# Designing a minibinder against an ACT domain-containing protein

The binder covers a patch of an ACT domain-containing protein from the TACK group where an exposed strand runs beside a helix. The surface offers backbone groups for strand pairing, nonpolar side chains to rest against, and charged residues around the rim. Every structure and outcome here is a computed prediction, and none comes from an assay.

Target: MARTQIVKVDERGRVLIPLYARNALSIGTGTPLLLVVDQEQKNLVMTPITEKARLATIRVLLQDVPGALAKAAQFVAEHGVDLVMSESRTLSRGRTAEWTAVADFSKTKLAPKKMAELIVKKGIAAKAEAKEMKQ

Starting binder, 84 residues: MLLEVFIDGVFVKRERSRDPLEVVAEVTSARGVRFTVTVKRRPDYYYATVRAEDGRPSRFSIDLEQGRESTVLANHLILLKVRD

This is the structural model for those sequences.
Amino acid sequence: MARTQIVKVDERGRVLIPLYARNALSIGTGTPLLLVVDQEQKNLVMTPITEKARLATIRVLLQDVPGALAKAAQFVAEHGVDLVMSESRTLSRGRTAEWTAVADFSKTKLAPKKMAELIVKKGIAAKAEAKEMKQ
Amino acid sequence: MLLEVFIDGVFVKRERSRDPLEVVAEVTSARGVRFTVTVKRRPDYYYATVRAEDGRPSRFSIDLEQGRESTVLANHLILLKVRD
Repeated sequence: MARTQIVKVDERGRVLIPLYARNALSIGTGTPLLLVVDQEQKNLVMTPITEKARLATIRVLLQDVPGALAKAAQFVAEHGVDLVMSESRTLSRGRTAEWTAVADFSKTKLAPKKMAELIVKKGIAAKAEAKEMKQ
Repeated sequence: MLLEVFIDGVFVKRERSRDPLEVVAEVTSARGVRFTVTVKRRPDYYYATVRAEDGRPSRFSIDLEQGRESTVLANHLILLKVRD
């Protein structure tokens, strides 16, 4: 059974991560965390990341058709980029969807901006952009 | 609702739910990585969330007529097939 505890958000929007959780996940002062908000389930997840991680956001405008997501995700993964999370959201049914991802570039020499350029150059999407996340 | 999960081209699990609006499957890849797959029925599409065991998610819509879509998460190609 997972250990549970009720924590409260303070007046400045902060919450204390309990000591047992910090110990279990090796979270210390300065440890970067990736915060993922899940509006569908109305929760959030914090995942510790290593200081070696080179995280970037990727945004891709896809055709809203079956297979477009898979093609984009496979292309990114084939270049040694680890997709930490992603979401595809329909913007105009049957026409466009926006694919957003958080990706770790630490195991590739490819820059995030170059990845976005390749996505467009290879015809995977009409528009793509990528931006490194400051830690 | 009926969900079939394929990982890296291999069928892994078939899950049937008596709830017409939701199906949940827990699956393990051949490499030992666990995933939780949740598919919810919306009026005009299915909405899928695939979570790796460390909490990392991939979320996407599945067209009702095609009933299938794939994503990549934790270096796995995951294909979902869904029907009412």

The target's exposed strand spans Asp82 to Thr90, and its helix presents Leu69, Ala70, Ala73, Gln74 and Ala77, just after a loop containing Pro66 and Gly67. In the starting complex, the binder's sixth strand pairs with the target's strand through Pro57 and Arg59, while its seventh lies against the helix. Binder arginines form salt bridges with target Asp38, Glu40 and Asp82.

Each trial is compared with the baseline, the best design up to that point. Edits always refer to binder positions.

## Trial 1: A74S

The predicted interface with A74S is about as good as the baseline's. Binder Ala74 sits in a loop and only grazes target Leu83, while serine makes no lasting contact. Elsewhere, binder Thr71 settles against target Leu69 and binder Val72 leaves target Leu83. The position seems too peripheral for a hydroxyl to matter, and alanine stays.

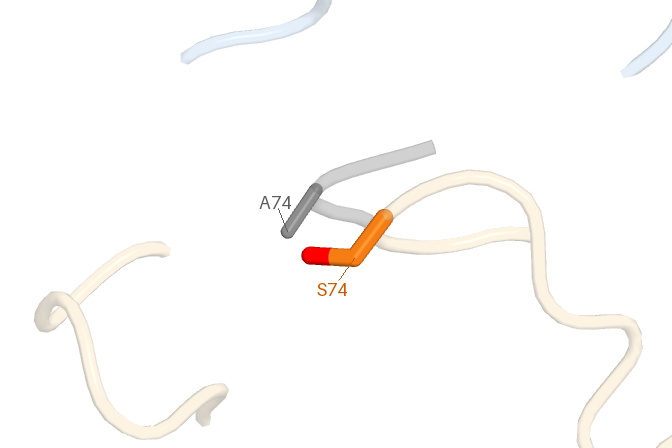
A74S, with the old side chain in gray and the new in orange; target residues, blue in these close-ups, are too distant to appear. Throughout, dashed lines are the polar contacts of just the one model drawn; the description keeps to bonds found in a majority of the models.

## Trial 2: Q66Y

For Q66Y, predicted binding holds steady. Glutamine and tyrosine in this binder loop both rest on target Pro66. Aromatic rings often stack well on proline, but this one finds no additional partner, and the baseline is unchanged.

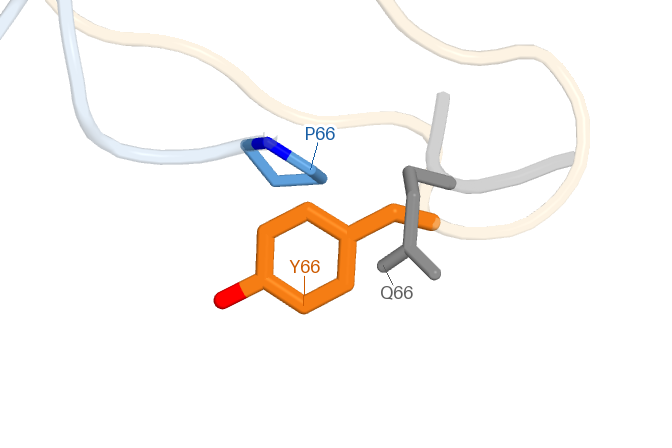
Q66Y beside target Pro66.

## Trial 3: E69N

Given E69N, the binder is expected to bind better. Glu69, in its seventh strand, hydrogen-bonds to the backbone of target Gly67 and leans on target Leu69. The shorter asparagine keeps only the hydrogen bond. Elsewhere, binder Asp63 gains a salt bridge with target Arg93, binder Thr71 meets target Leu69, and binder Val72 trades target Leu83 for Ala70.

A neutral amide may be easier to tuck against this loop than a charged carboxylate, though the benefit could also lie in those surrounding adjustments. E69N joins the baseline.

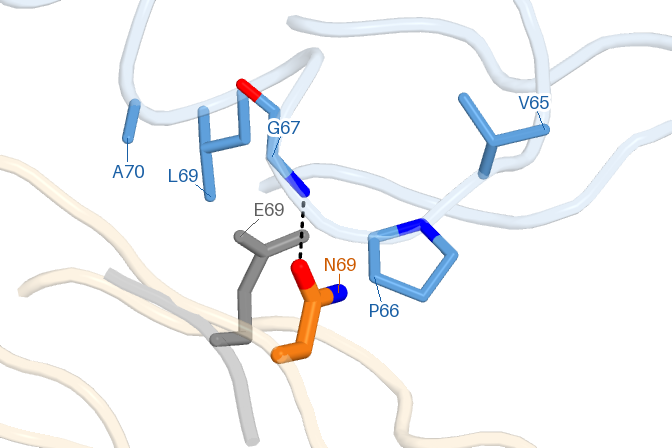
E69N near target Val65, Pro66, Gly67, Leu69 and Ala70.

## Trial 4: K40P

K40P seems highly unfavorable to predicted binding, and no reliable complex emerges. Lys40, in the binder's fourth strand, only brushes target Gln41, so lost contacts hardly explain this. Proline lacks a backbone NH and restricts the chain's geometry, so it may disrupt the binder's own sheet. Lysine stays.

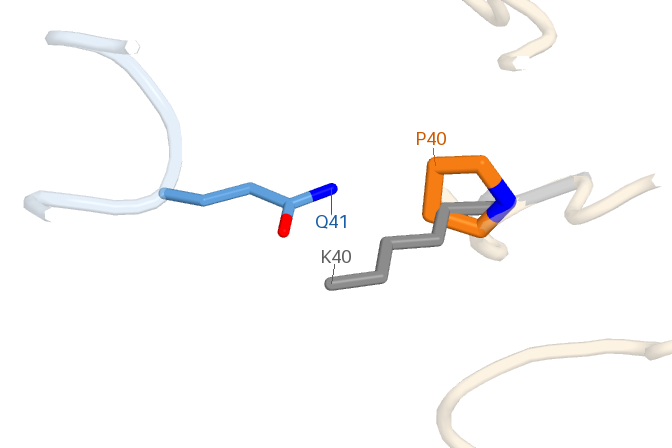
K40P near target Gln41, with the variant laid onto the baseline's pose.

## Trial 5: N69Q

The N69Q form is predicted to grip the target about as tightly as the baseline. Glutamine keeps asparagine's hydrogen bond to the target's Gly67 backbone, adds one to the Val65 backbone, and touches target Pro66 and Leu69. Binder Ser61 and Ser70 also gain backbone bonds to target Ser88 and Ala70, respectively.

These extra contacts bring no clear advantage, so asparagine stays. Glutamine is about as long as the original glutamate, which suggests that removing the charge mattered more than shortening the side chain.

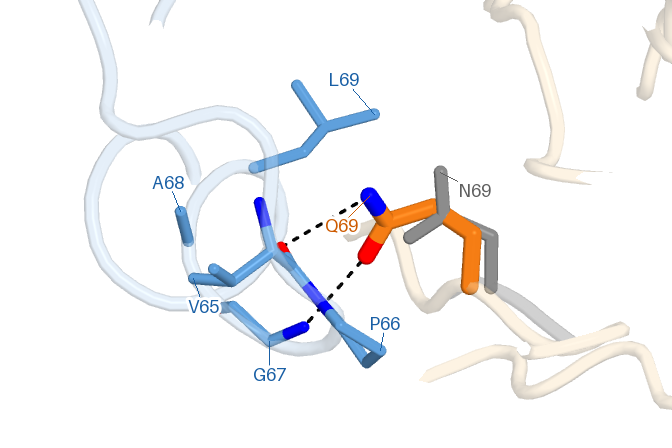
N69Q along the target stretch from Val65 to Leu69.

## Trial 6: D63I

The predicted interface with D63I is far worse than the baseline's, with no dependable placement of the binder. Asp63, in a binder loop, forms the salt bridge with target Arg93. Isoleucine cannot pair with that charge, and its branched, nonpolar side chain may also suit the loop poorly. The edit is dropped.

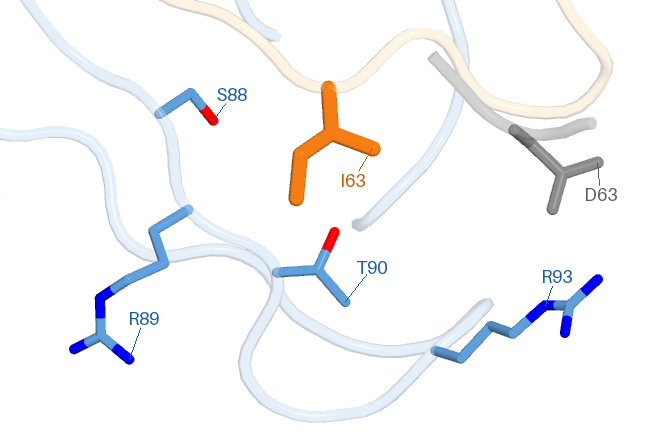
D63I near target Ser88, Arg89, Thr90 and Arg93, with the variant laid onto the baseline's pose.

## Trial 7: R68L

For R68L, computed binding is essentially unchanged. At this position in the binder's seventh strand, arginine and leucine alike just skim target Pro66. Neither charge nor a nonpolar surface seems to count for much with so little contact, and arginine remains.

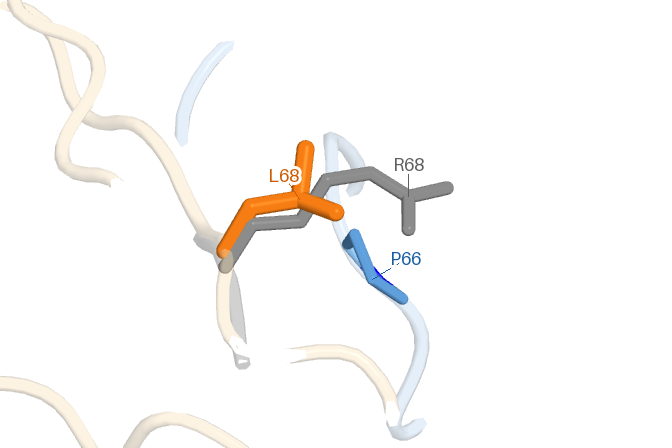
R68L beside target Pro66.

## Trial 8: N69H

If the binder receives N69H, it is expected to bind much worse, and no trustworthy pose is found. The asparagine being replaced hydrogen-bonds to the backbone of target Gly67. Histidine can form hydrogen bonds too, but its rigid ring may not fit where glutamate, asparagine and glutamine all do. The baseline keeps Asn69.

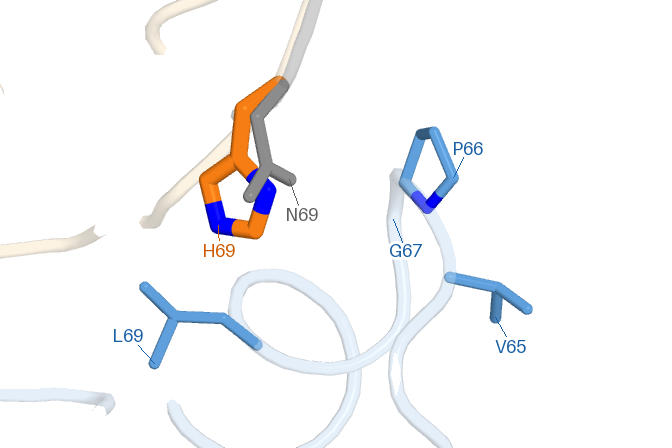
N69H near target Val65, Pro66, Gly67 and Leu69, with the variant laid onto the baseline's pose.

## Trial 9: R56H

R56H appears strongly unfavorable to modelled binding. Arg56, in the binder's sixth strand, forms a salt bridge with target Asp82 and lies against target Val84. Histidine retains the valine contact but loses the bridge. Being shorter and mostly uncharged, it probably cannot replace arginine's pairing with the aspartate, and it is not kept.

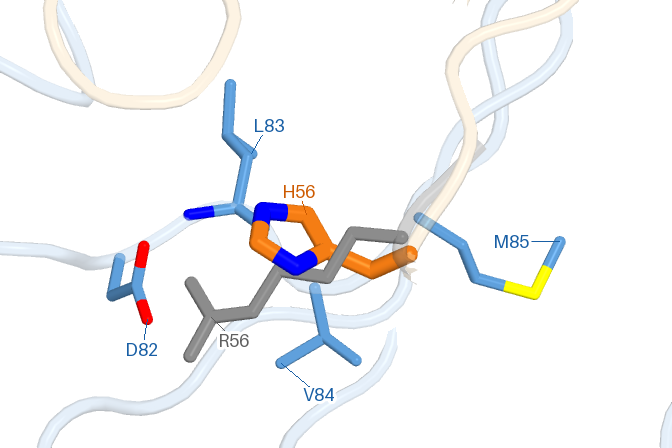
R56H beside target Asp82, Leu83, Val84 and Met85.

## Trial 10: S61N

The S61N form holds the target about as firmly as the baseline in the prediction. Ser61, in the binder's sixth strand, lightly touches target Ser88 and Thr90. Asparagine hydrogen-bonds to both the backbone and side chain of that threonine. Such bonds may do little more than replace bonds to water, and serine stays.

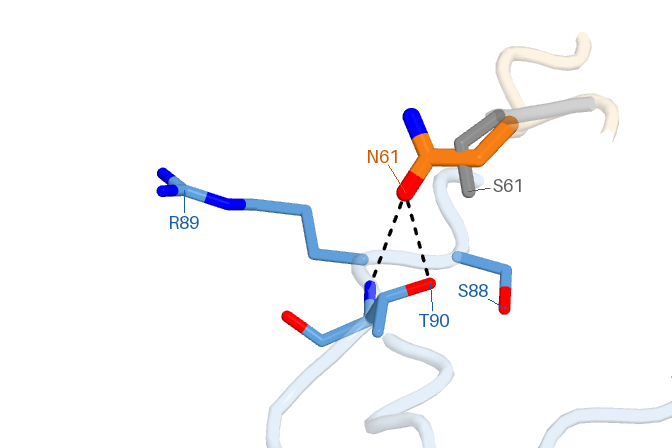
S61N beside target Ser88, Arg89 and Thr90.

## Trial 11: S61V

With S61V, the computed interface falls far below the baseline's, and the binder has no convincing pose. Serine's faint contacts with target Ser88 and Thr90 do not explain so large a loss. Since asparagine is tolerated, the trouble may be valine's branching next to the backbone, or its lack of a polar group beside these hydroxyls. The edit is set aside.

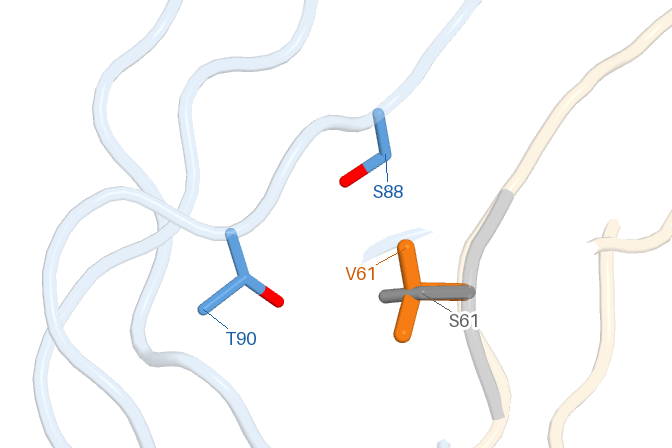
S61V near target Ser88 and Thr90, with the variant laid onto the baseline's pose.

## Trial 12: R56G

For R56G, predicted binding is much lower. Glycine gives up the salt bridge with target Asp82 and barely reaches target Val84 and Met85. The binder also loses the contacts of its Asp63, Asn69 and Thr71 with target Arg93, Gly67 and Leu69, respectively. New contacts from binder Arg51 to target Asp38 and binder Leu77 to target Gln74 do not compensate.

Histidine and glycine share the loss of the Asp82 bridge, which points to that charge pair as an anchor. Arg56 stays.

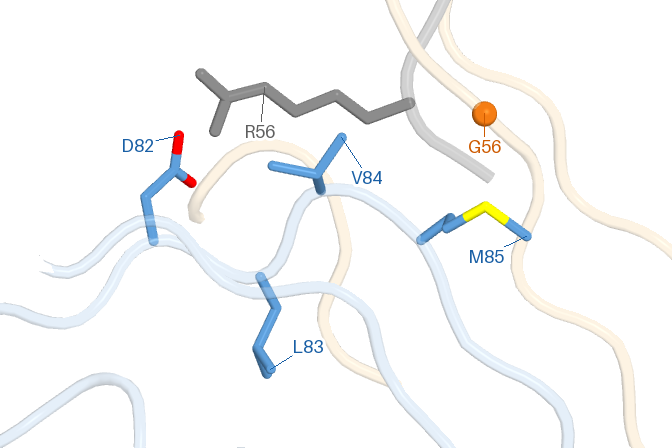
R56G beside target Asp82, Leu83, Val84 and Met85.

## Trial 13: S70V

Given S70V, the binder is predicted to bind far worse, with no credible docked arrangement. Ser70, in its seventh strand, lies just within reach of target Gly67, Leu69 and Ala70. Those light contacts leave the cause unclear, although a branched side chain might crowd the start of the target helix. Serine is retained.

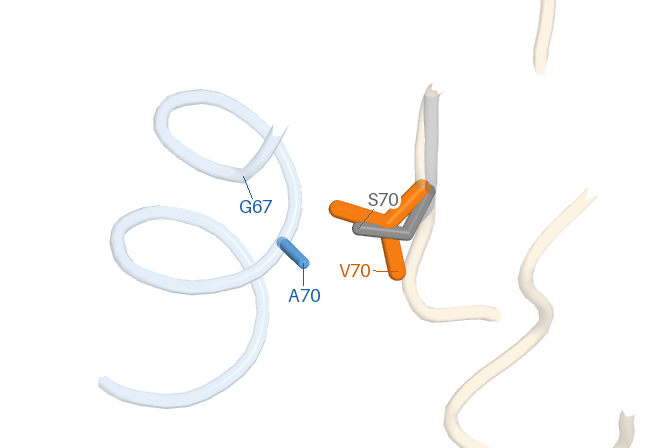
S70V near target Gly67 and Ala70, with the variant laid onto the baseline's pose.

## Trial 14: R59Q

R59Q seems inconsequential for predicted binding. Glutamine loses arginine's salt bridge with target Asp38, yet still rests on target Glu87 and keeps the backbone hydrogen bonds to target Ser86 and Ser88. This sixth-strand position apparently contributes mainly through strand pairing, so salt bridges are not all equally valuable. The baseline keeps arginine.

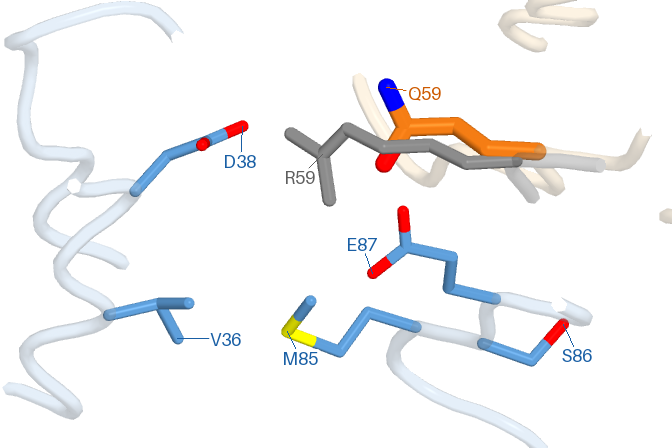
R59Q among target Val36, Asp38, Met85, Ser86 and Glu87.

## Trial 15: V72F

The V72F form is predicted to grip the target more tightly. Val72, in the binder's seventh strand, sits against target Ala70, Ala73 and Gln74. Phenylalanine keeps these contacts and extends to target Ala77, although binder Tyr47 loses touch with target Glu40. The small alanines probably leave a shallow nonpolar surface that a ring covers better than valine does. V72F joins E69N in the baseline.

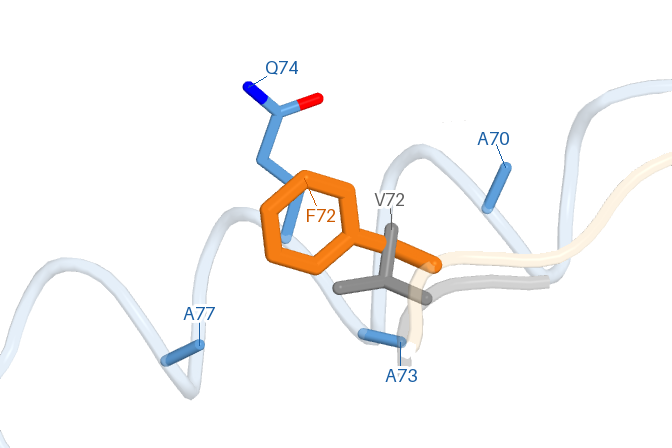
V72F against target Ala70, Ala73, Gln74 and Ala77.

## Trial 16: S70V with Phe72 present

The predicted interface with S70V is far worse than this baseline's too. This time there is a pose to inspect. Where serine only skims the target, valine presses on target Leu69 and Ala73 and makes a backbone hydrogen bond with target Ser86, while the bridge from binder Asp63 to target Arg93 disappears. Accommodating valine may shift the binder at the expense of other contacts. Ser70 stays.

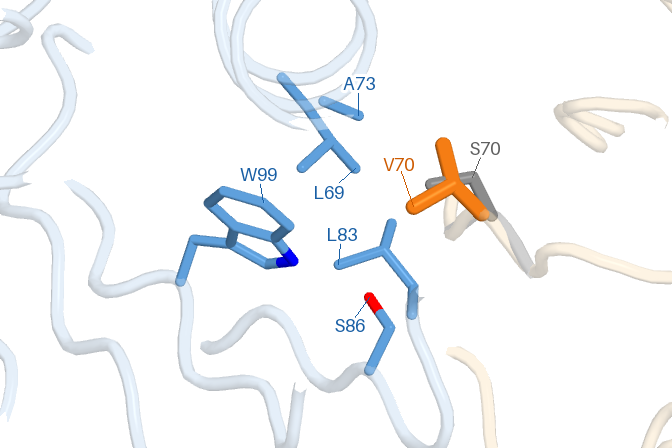
S70V near target Leu69, Ala73, Leu83, Ser86 and Trp99, with the old binder laid onto the new pose.

## Trial 17: P57W

For P57W, predicted binding is higher. Pro57, in the binder's sixth strand, rests on target Met85 and makes a backbone hydrogen bond with target Ser86. Tryptophan keeps both, adds a backbone bond to target Val84 and also packs against Ser86, while binder Phe72 lets go of target Ala70.

Replacing proline supplies a backbone NH, which plausibly extends the strand pairing, and the large ring offers more packing surface. This trial cannot separate the two effects. P57W is carried forward.

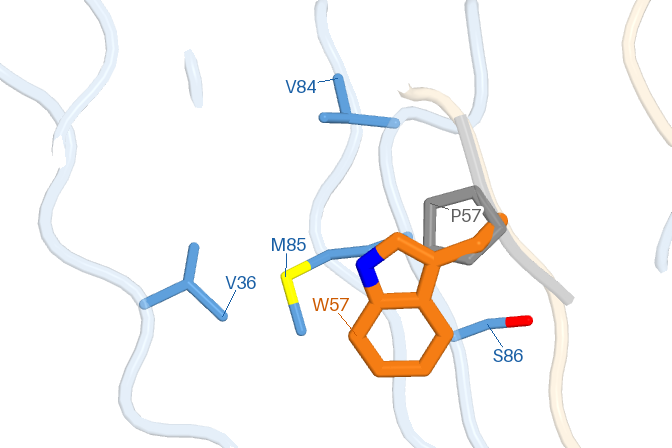
P57W beside target Val36, Val84, Met85 and Ser86.

## The resulting design

The best design carries P57W/E69N/V72F. It is predicted to bind far better than the starting binder, and its interface is modelled with confidence.

Final binder: MLLEVFIDGVFVKRERSRDPLEVVAEVTSARGVRFTVTVKRRPDYYYATVRAEDGRWSRFSIDLEQGRNSTFLANHLILLKVRD

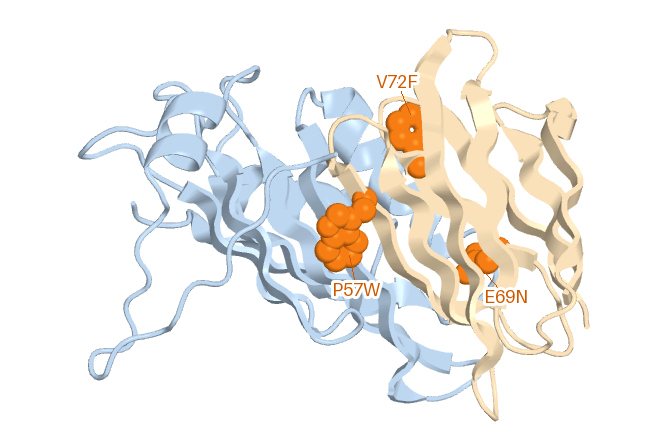
The whole final complex, with the target in pale blue, the binder in pale orange and the side chains that differ from the start as orange spheres.

## What this target wants from a binder

The predictions favor backbone pairing with target Val84, Ser86 and Ser88, supplied by binder positions 57 and 59. Tryptophan is preferred to proline at 57, while either arginine or glutamine serves at 59. Along the target helix, they favor phenylalanine over valine at binder position 72 and a neutral amide at 69, bonded to the target's Gly67 backbone. Binder Phe60 and Thr71 also cover target Leu69, though neither was varied.

At the rim, the predictions favor keeping binder Arg56 opposite target Asp82 and binder Asp63 opposite target Arg93. Binder Lys40 and Arg42 pair with target Glu40 in the final model, and binder Tyr47 hydrogen-bonds to target Glu87. Binder positions 61 and 70 appear to want polar side chains, serine or asparagine at the first and serine at the second, while 66, 68 and 74 tolerate the edits tried.

The binder substitutions to avoid, by these predictions, are proline at 40, histidine or glycine at 56, valine at 61 or 70, isoleucine at 63 and histidine at 69.